# Editing a nanobody against a Halomonas DUF2170 protein

The target is a DUF2170 family protein from Halomonas, possibly one domain of it: MTSITSIKNDIAEHVMWNLDLQHDCIRITNDDEIDVYLAHHGHQIIIESLLFESDAVIDSASLNDHILRTHQLLPLSSVGIKNIGGVDYYIAFGALSSTSSSQDIIHEIDVLMSNIPKFVSAYSDHIRVGEPA

The starting binder is a nanobody: QVQLQESGGGLVQAGGSLRLSCVASGRLSVFTINVWFRQAPGKERKFVAAIFNDRTDYAESVKGRFTISRDNAKNTVHLQMNSLKPEDTAVYYCHSYNLSTGERYWGKGTQVTVSS

Co-folded model of the target and the binder:
């Protein structure tokens, strides 16, 4: 079982990302200011990034159906909804075994970061952009 | 913290053109929706135009006359205003909304006055 601190130290040797150890996760930020949060829970490492608040969505039922049919078209990353601080967010995430190598963890984060703009673009038609509801 | 500063307002005759700019102090990201609003004296603030990725949206009163654009390299949002009418007279505000953080920022506004 690797600790979150051990994971941070191992990753830091091989990347140019900004790594910030928080209470129960690592905040990882690239040059495009995309944040990925890494957490270690038992046998699993989860990486995730916030896409948009649920309140920004025009018709959540329509978007959710579209997500369920399409999110697997991007490699290694999935889309879900998570309640964070009382607010529901759509998130993009990946999951790895806690036994994954640092190289595998770095690759997963890199793919997630590259997928974020693609997810945002793919679902942008469902986001309220103009006049507030 | 993102600060927004509008420029390019002024006095123009009806039928004329102005180009508004809004410079952001922070990076405009894939998560950012940029919006122009305007407020005439004694009236409520009204939506003018929005841009998000390649998607744009316009109030019906400005369609075909106004064009919103965004220059990510310069962290700048523009509003090209053509065929201006006295009804377009207002303070124009730049607004930025980050979908990922929920953060919203407003500029201080720039006055546009269209004389008849």
């Amino acid at each position: 079982m690797t600790s979150i601190t051990s994971i941070k130290n191992d990753i830091a040797e091989h990347v140019m990302w900004n790594l910030d150890l928080q209470h129960d996760c690592i905040r990882i930020t690239n040059d495009d200011e995309i944040d990925v949060y890494l957490a270690h829970h038992g046998h699993q490492i989860i990486i995730e990034s916030l896409l948009f608040e649920s309140d920004a969505v025009i018709d959540s039922a329509s978007l959710n159906d579209h997500i369920l049919r399409t999110h697997q078209l991007l490699p290694l990353s999935s889309v879900g909804i998570k309640n964070i601080g009382g607010v529901d967010y759509y998130i993009a995430f990946g999951a790895l075994s806690s036994t994954s190598s640092s190289q595998d963890i770095i690759h997963e984060i890199d793919v997630l970061m590259s997928n974020i703009p693609k997810f945002v673009s793919a679902y942008s038609d469902h986001i309220r952009v103009g006049e507030p509801a | 913290q993102v600060q927004l500063q509008e420029s390019g307002g002024g006095l123009v005759q009806a039928g004329g053109s102005l180009r508004l700019s809004c410079v952001a102090s922070g990076r405009l990201s894939v998560f950012t929706i940029n919006v122009w609003f305007r407020q005439a004296p004694g009236k409520e603030r009204k939506f003018v135009a929005a841009i998000f990725n390649d998607r744009t949206d316009y109030a019906e009163s400005v369609k075909g006359r106004f064009t919103i654009s965004r220059d990510n390299a310069k962290n700048t949002v523009h509003l090209q205003m053509n065929s201006l009418k006295p009804e377009d007279t207002a303070v124009y505000y730049c607004h930025s909304y980050n979908l990922s953080t929920g953060e919203r920022y407003w500029g201080k506004g720039t006055q546009v006055t269209v004389s008849s």

Numbering runs sequentially along each chain, not by an antibody scheme. The target site includes a strand carrying Leu50 to Glu53, a helical face from Ile116 to Asp125, and the loop around Val129. Initially, the binder's CDR3 meets the strand, CDR1 reaches the strand and helix, and CDR2 lies against the helix and loop.

All structures and outcomes are computed, not measured, with each effect reflecting how a model rates the predicted interface. Each variant is built on the incumbent, the best design so far, and its edits are kept only if it comes out ahead.

## The strand and its neighbors

What does F31E+S100A do to the starting design?

Prediction: It comes out behind. Binder Phe31 rests on the target's Leu51, Ile116 and Val120, which Glu31 only grazes; a carboxylate probably suits this nonpolar patch poorly. Binder Ala100 trades serine's hydrogen bond to the target's Leu50 backbone for simple packing.

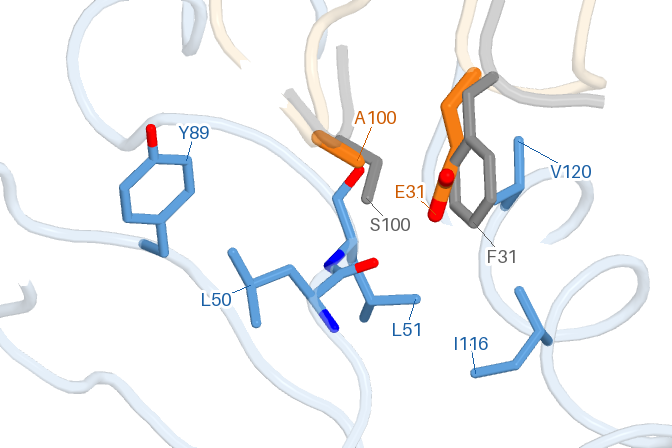
F31E+S100A near target Leu50, Leu51, Ile116 and Val120, with old side chains gray, new ones orange and target residues blue. The close-ups each come from a single predicted structure, whose polar contacts are dashed; the text counts only contacts that most of the models share.

How does I33L+Y97H+L99G fare?

Prediction: It comes out far behind, with no reliable pose. In the incumbent, binder Ile33 touches target Val129, while binder Leu99 contacts target Phe52 and Ile127 and pairs backbones with target Glu53. Glycine may loosen that pairing, but the edits cannot be separated.

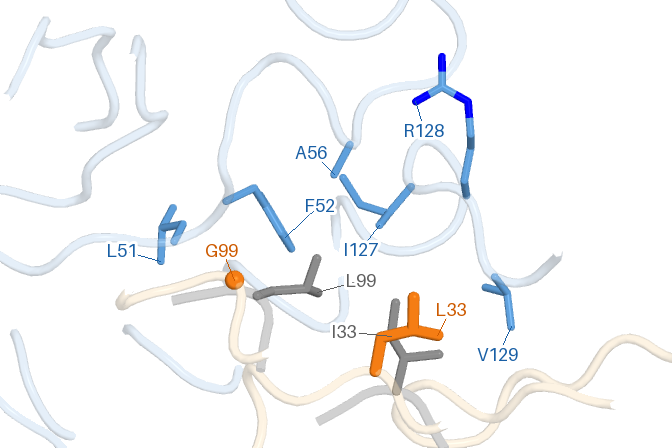
L99G and I33L near target Phe52, Ile127 and Val129.

What happens with F31H+D57N+S100A?

Prediction: This variant comes out ahead and becomes the incumbent. Binder His31 has a narrower footprint than phenylalanine, but keeps target Leu51 and hydrogen-bonds to the target's Leu50 backbone, as binder Ser100 did before. Binder Asn57 bonds to the target's Val129 backbone, whereas aspartate hardly reached the loop. Since S100A appears in both a loss and a gain, it does not decide the result alone.

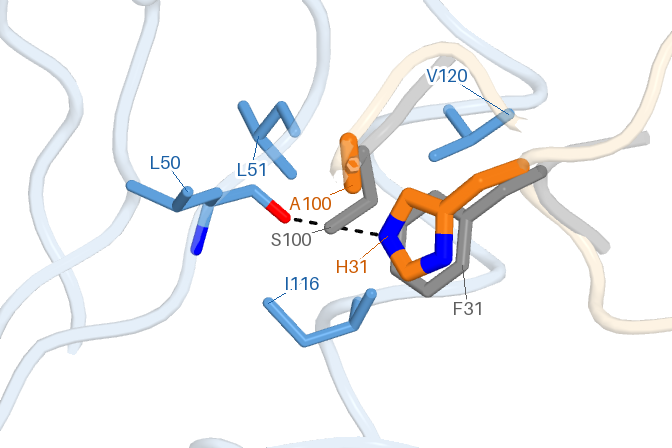
F31H and S100A near target Leu50, Leu51, Ile116 and Val120.

Where does N34S+G102R land?

Prediction: It comes out ahead, and both edits carry forward. Binder position 34 has no lasting target contact either way. Binder Arg102, replacing a glycine that had none, lies against the target's Val87 and Tyr89 and forms a salt bridge with its Glu53. That pairing of length and positive charge is the likelier source of the gain.

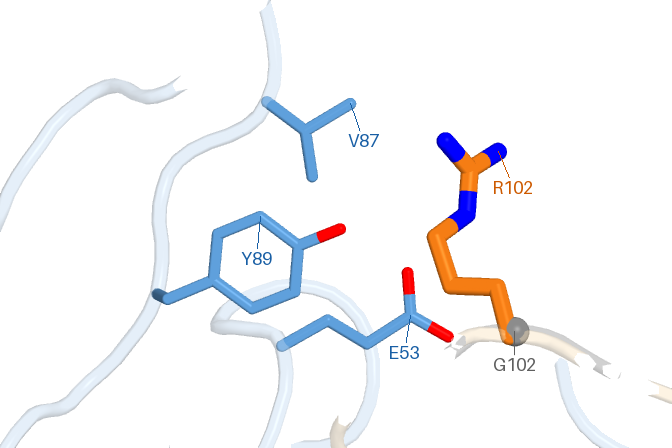
G102R near target Glu53, Val87 and Tyr89.

What about V30L+I33Y?

Prediction: The pair comes out behind. Binder Leu30 spreads beyond target Pro117 to Ile34, Ile116 and Val120, and binder Tyr33 reaches target Val129 and the Gly130 backbone. However, binder Ala50 and Phe52 lose target Val129, suggesting that the tyrosine displaces its neighbors.

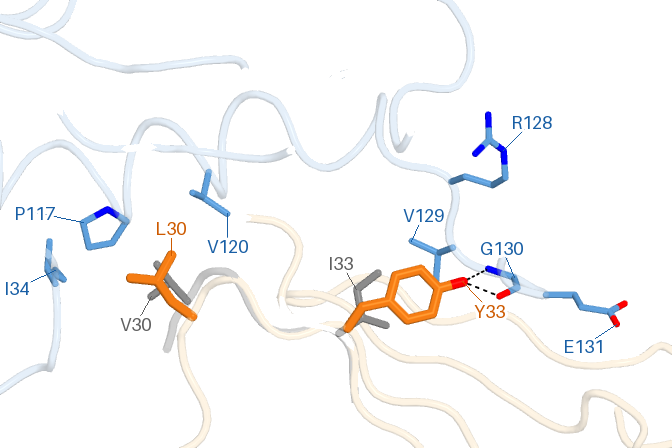
V30L+I33Y near target Pro117, Val120, Val129 and Gly130.

How does Y97L+R102T compare?

Prediction: It comes out behind. Binder Tyr97 hydrogen-bonds to target Glu53, while leucine finds no stable contact. Binder Thr102 still touches that glutamate but gives up the salt bridge and the target's Val87 and Tyr89. Leaving the acid without either polar partner plausibly explains the drop.

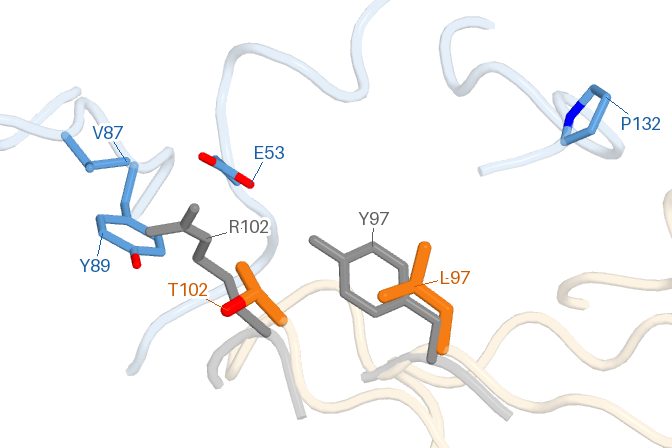
Y97L+R102T near target Glu53, Val87, Tyr89 and Pro132.

## The helix and the surfaces beside it

What follows from F52D+N57G+L99Y?

Prediction: The variant comes out far behind, and the model cannot place it confidently. Binder Phe52 normally covers the target's Val120, Ser124, Ile127 and Val129, a largely nonpolar surface ill suited to aspartate. Glycine also removes binder Asn57's bonding side chain, and tyrosine may crowd binder position 99, so blame is uncertain.

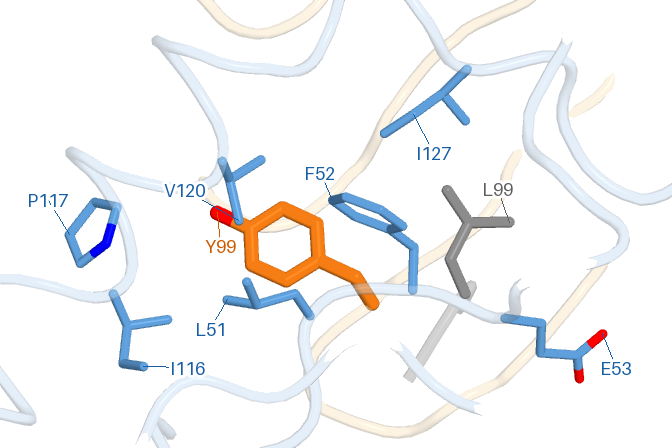
L99Y near target Leu51, Phe52, Glu53 and Ile127.

And R27K+S29T+F52L?

Prediction: It comes out behind. Binder Leu52 holds target Val120 and Ile127 but misses Ser124 and Val129, perhaps for want of the broad ring. Binder Lys27 stays by target Asp32 and adds a bond to the Asp31 backbone, while binder position 29 remains peripheral.

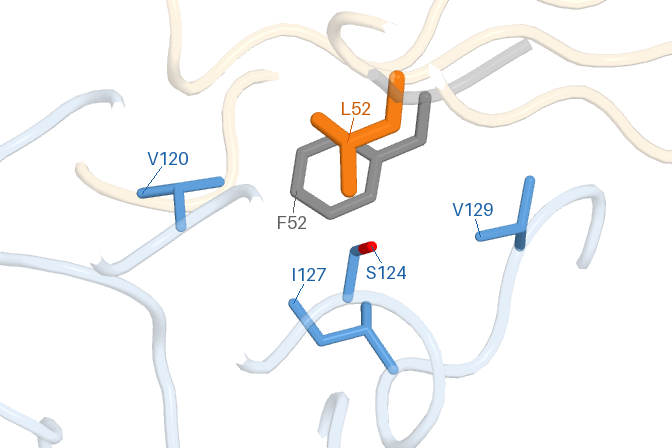
F52L near target Val120, Ser124, Ile127 and Val129.

What is the effect of H31F+N57D+R102G?

Prediction: Restoring these starting residues puts the variant far behind. Binder Phe31 regains target Ile116 and Val120, but binder Asp57 loses the bond to target Val129, and binder Gly102 loses the salt bridge to target Glu53. The extra nonpolar contact apparently cannot compensate.

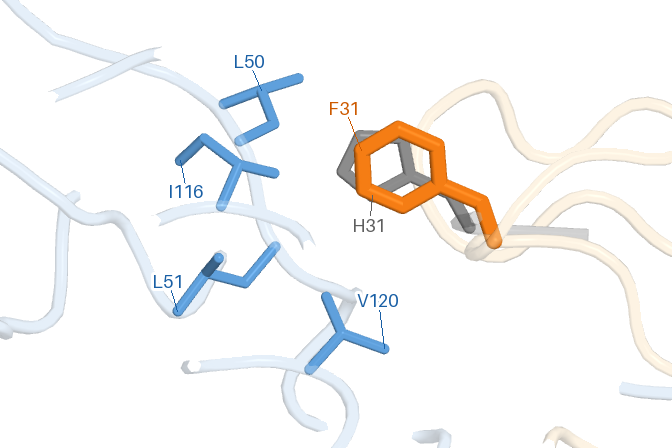
H31F near target Leu50, Leu51, Ile116 and Val120.

How does H31L+A50I+I51R do?

Prediction: It comes out behind. Binder Leu31 keeps target Leu51 and adds Val120, though its side chain cannot hydrogen-bond. Binder Ile50 keeps target Val129 but loses Gly130, and binder Arg51 finds no steady partner. Binder Asn53 also loses its hydrogen bond to target Ser121. No single cause stands out.

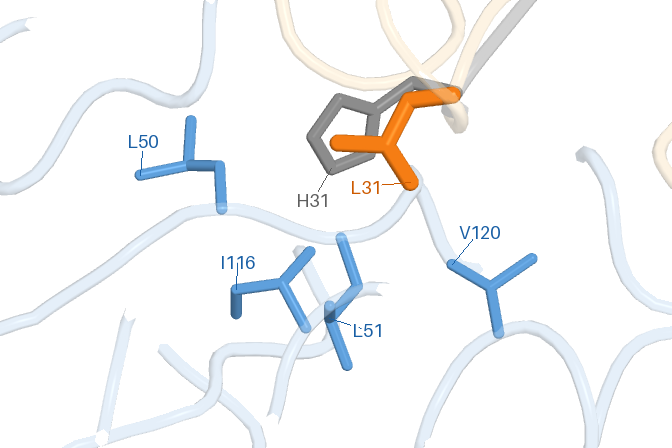
H31L near target Leu50, Leu51, Ile116 and Val120.

What does V30I+R55V+Y97R change?

Prediction: It comes out about level, so the incumbent stays. Binder Val55 remains against target Ser124, Asp125 and Val129 without arginine's backbone bonds or salt bridge, and binder Arg97 only brushes target Glu53. Binder Ile30 adds target Ile116 and Val120, which may offset these losses.

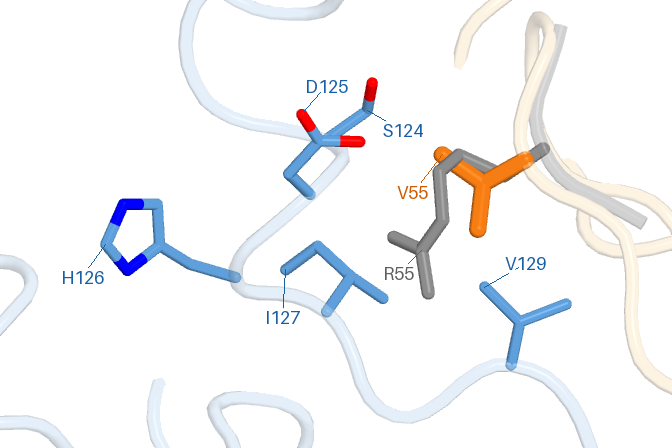
R55V near target Ser124, Asp125, Ile127 and Val129.

## The loop around the target's Val129

How does I33R+I51L+N53Q fare?

Prediction: It comes out ahead and takes over as incumbent. Where isoleucine made only glancing contact, binder Arg33 lies on target Val129 and hydrogen-bonds to the Arg128 and Val129 backbone. A slender, flexible donor seems to suit this loop. Binder Gln53 exchanges a bond to target Ser121 for packing that extends to Val120, while binder Leu51 stays marginal. The gain belongs to the set.

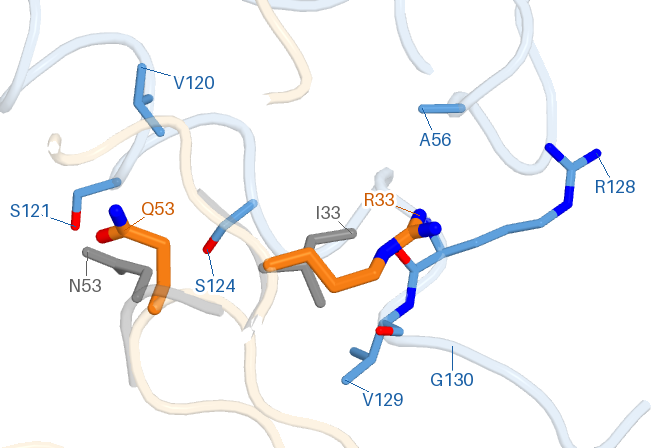
N53Q and I33R near target Val120, Ser121, Ser124, Arg128 and Val129.

What happens with H31F+R33Y?

Prediction: The pair comes out far behind. Binder Phe31 covers more nonpolar surface but lacks histidine's bond to target Leu50. Binder Tyr33 bonds to target Gly130 in place of Arg128 and Val129. As with the earlier tyrosine, binder Ala50 and Phe52 lose target Val129, which again suggests crowding.

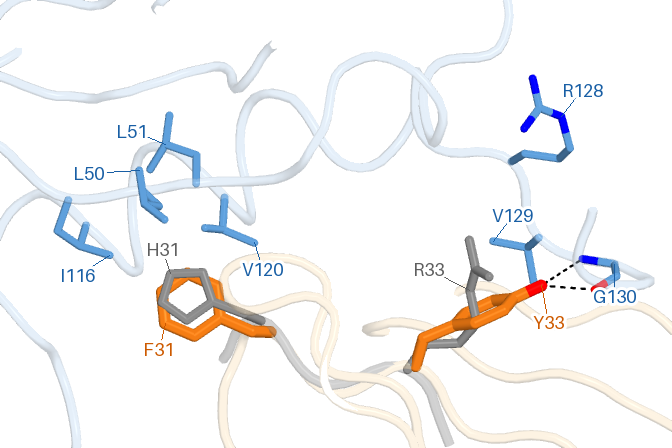
H31F+R33Y near target Leu50, Leu51, Arg128, Val129 and Gly130.

Where does A50L+N57Y+Y97N land?

Prediction: It too comes out far behind. Binder Leu50 and Tyr57 both touch target Val129, but binder Arg33 loses its hold there, as if pushed aside. Binder Asn57's bond to target Gly130 disappears, and the short binder Asn97 no longer engages target Glu53.

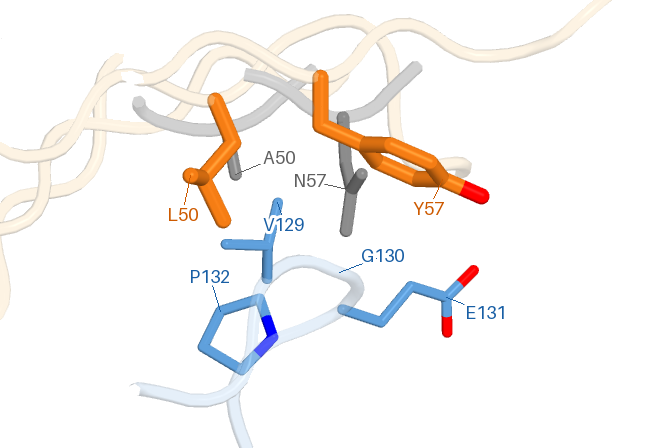
N57Y and A50L near target Val129, Gly130, Glu131 and Pro132.

What about A50L+Y97M?

Prediction: This variant comes out behind. Binder Leu50 adds target Pro132, yet binder Arg33 loses its bonds to the loop. Both leucine variants disturb that arginine, hinting that alanine leaves it necessary room. Binder Met97 also fails to replace tyrosine's bond to target Glu53.

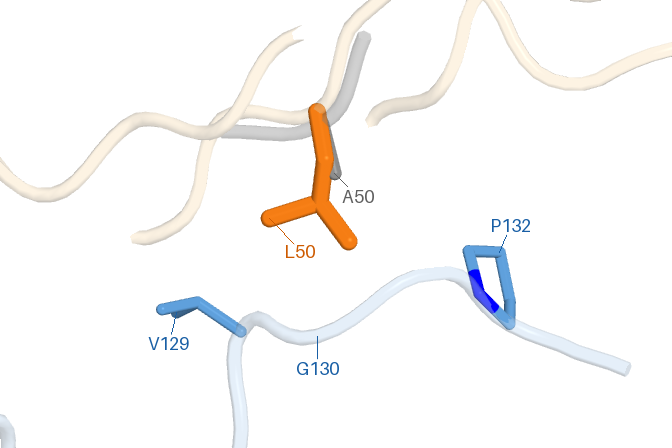
A50L near target Val129, Gly130 and Pro132.

## The helix end at the target's Asp125

How does R27S+R55M+Y97L compare?

Prediction: It comes out far behind, in a shifted pose. Binder Ser27 lets go of target Asp31 and Asp32, and binder Leu97 of target Glu53. Binder Met55 preserves packing but not the bonds to target Ser124, Asp125 and Ile127. An earlier variant held level without Arg55 or Tyr97, so the damage may be cumulative.

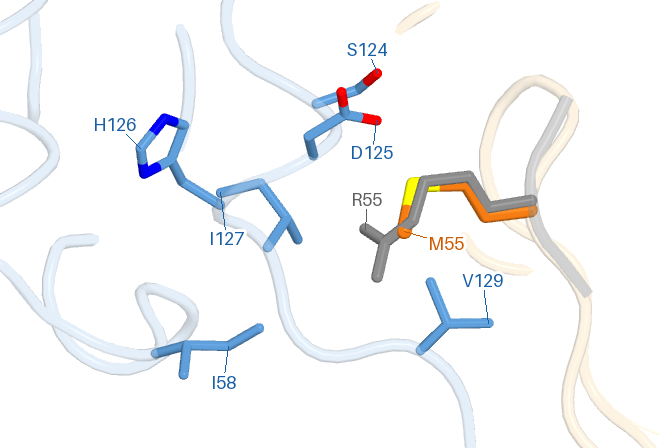
R55M near target Ser124, Asp125, Ile127 and Val129.

What does R55T+L99F+R102F do?

Prediction: It comes out far behind, with no dependable pose. The edits remove the binder arginines that pair with target Asp125 and Glu53, and put a ring where binder Leu99 fits against target Phe52 and Ala56. Lost charge pairing and crowding could both contribute.

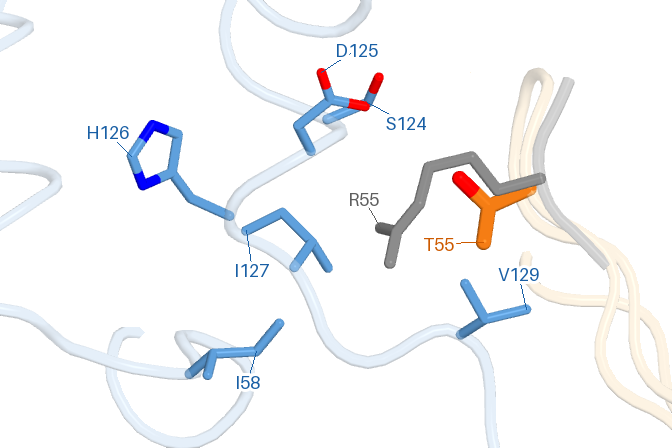
R55T near target Ser124, Asp125, Ile127 and Val129, with the variant laid onto the earlier design's pose.

## The whole interface

The best design carries F31H+I33R+N34S+I51L+N53Q+D57N+S100A+G102R and comes out far ahead of the start, with a confidently predicted interface: QVQLQESGGGLVQAGGSLRLSCVASGRLSVHTRSVWFRQAPGKERKFVAALFQDRTNYAESVKGRFTISRDNAKNTVHLQMNSLKPEDTAVYYCHSYNLATRERYWGKGTQVTVSS

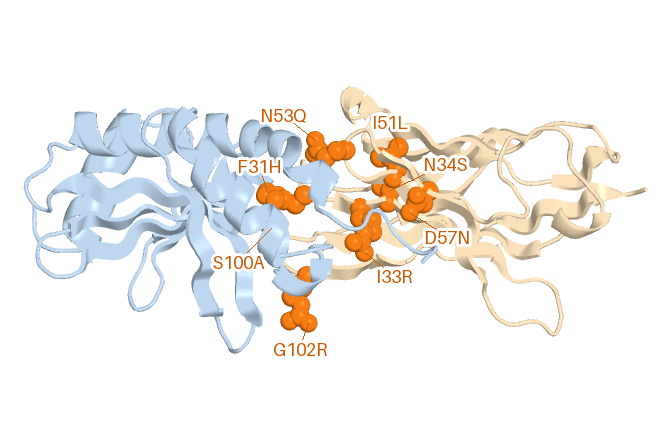
The final complex, with the target pale blue, the binder pale orange and side chains that differ from the start as orange spheres.

Along the target's strand, the predictions favor polar partners supported by packing. Binder His31 bonds to the target's Leu50 backbone, binder Leu99 pairs backbones with target Glu53, and binder Arg102 and Tyr97 engage that glutamate's side chain. Every variant replacing Leu99 loses its pose, though always alongside other edits.

At the helix, they favor an aromatic ring at binder position 52 over target Val120 and Ile127, with binder Gln53 alongside. Binder Arg55 complements target Asp125, although valine is tolerated there in one combination.

At the target's Val129 loop, they favor hydrogen-bond donors at binder positions 33 and 57, arginine and asparagine, with a small alanine at 50. The things to avoid appear to be bulky residues crowding this loop, acids against the nonpolar patches, and losing several polar contacts at once. Because the edits come in groups, these preferences remain inferences from the predictions.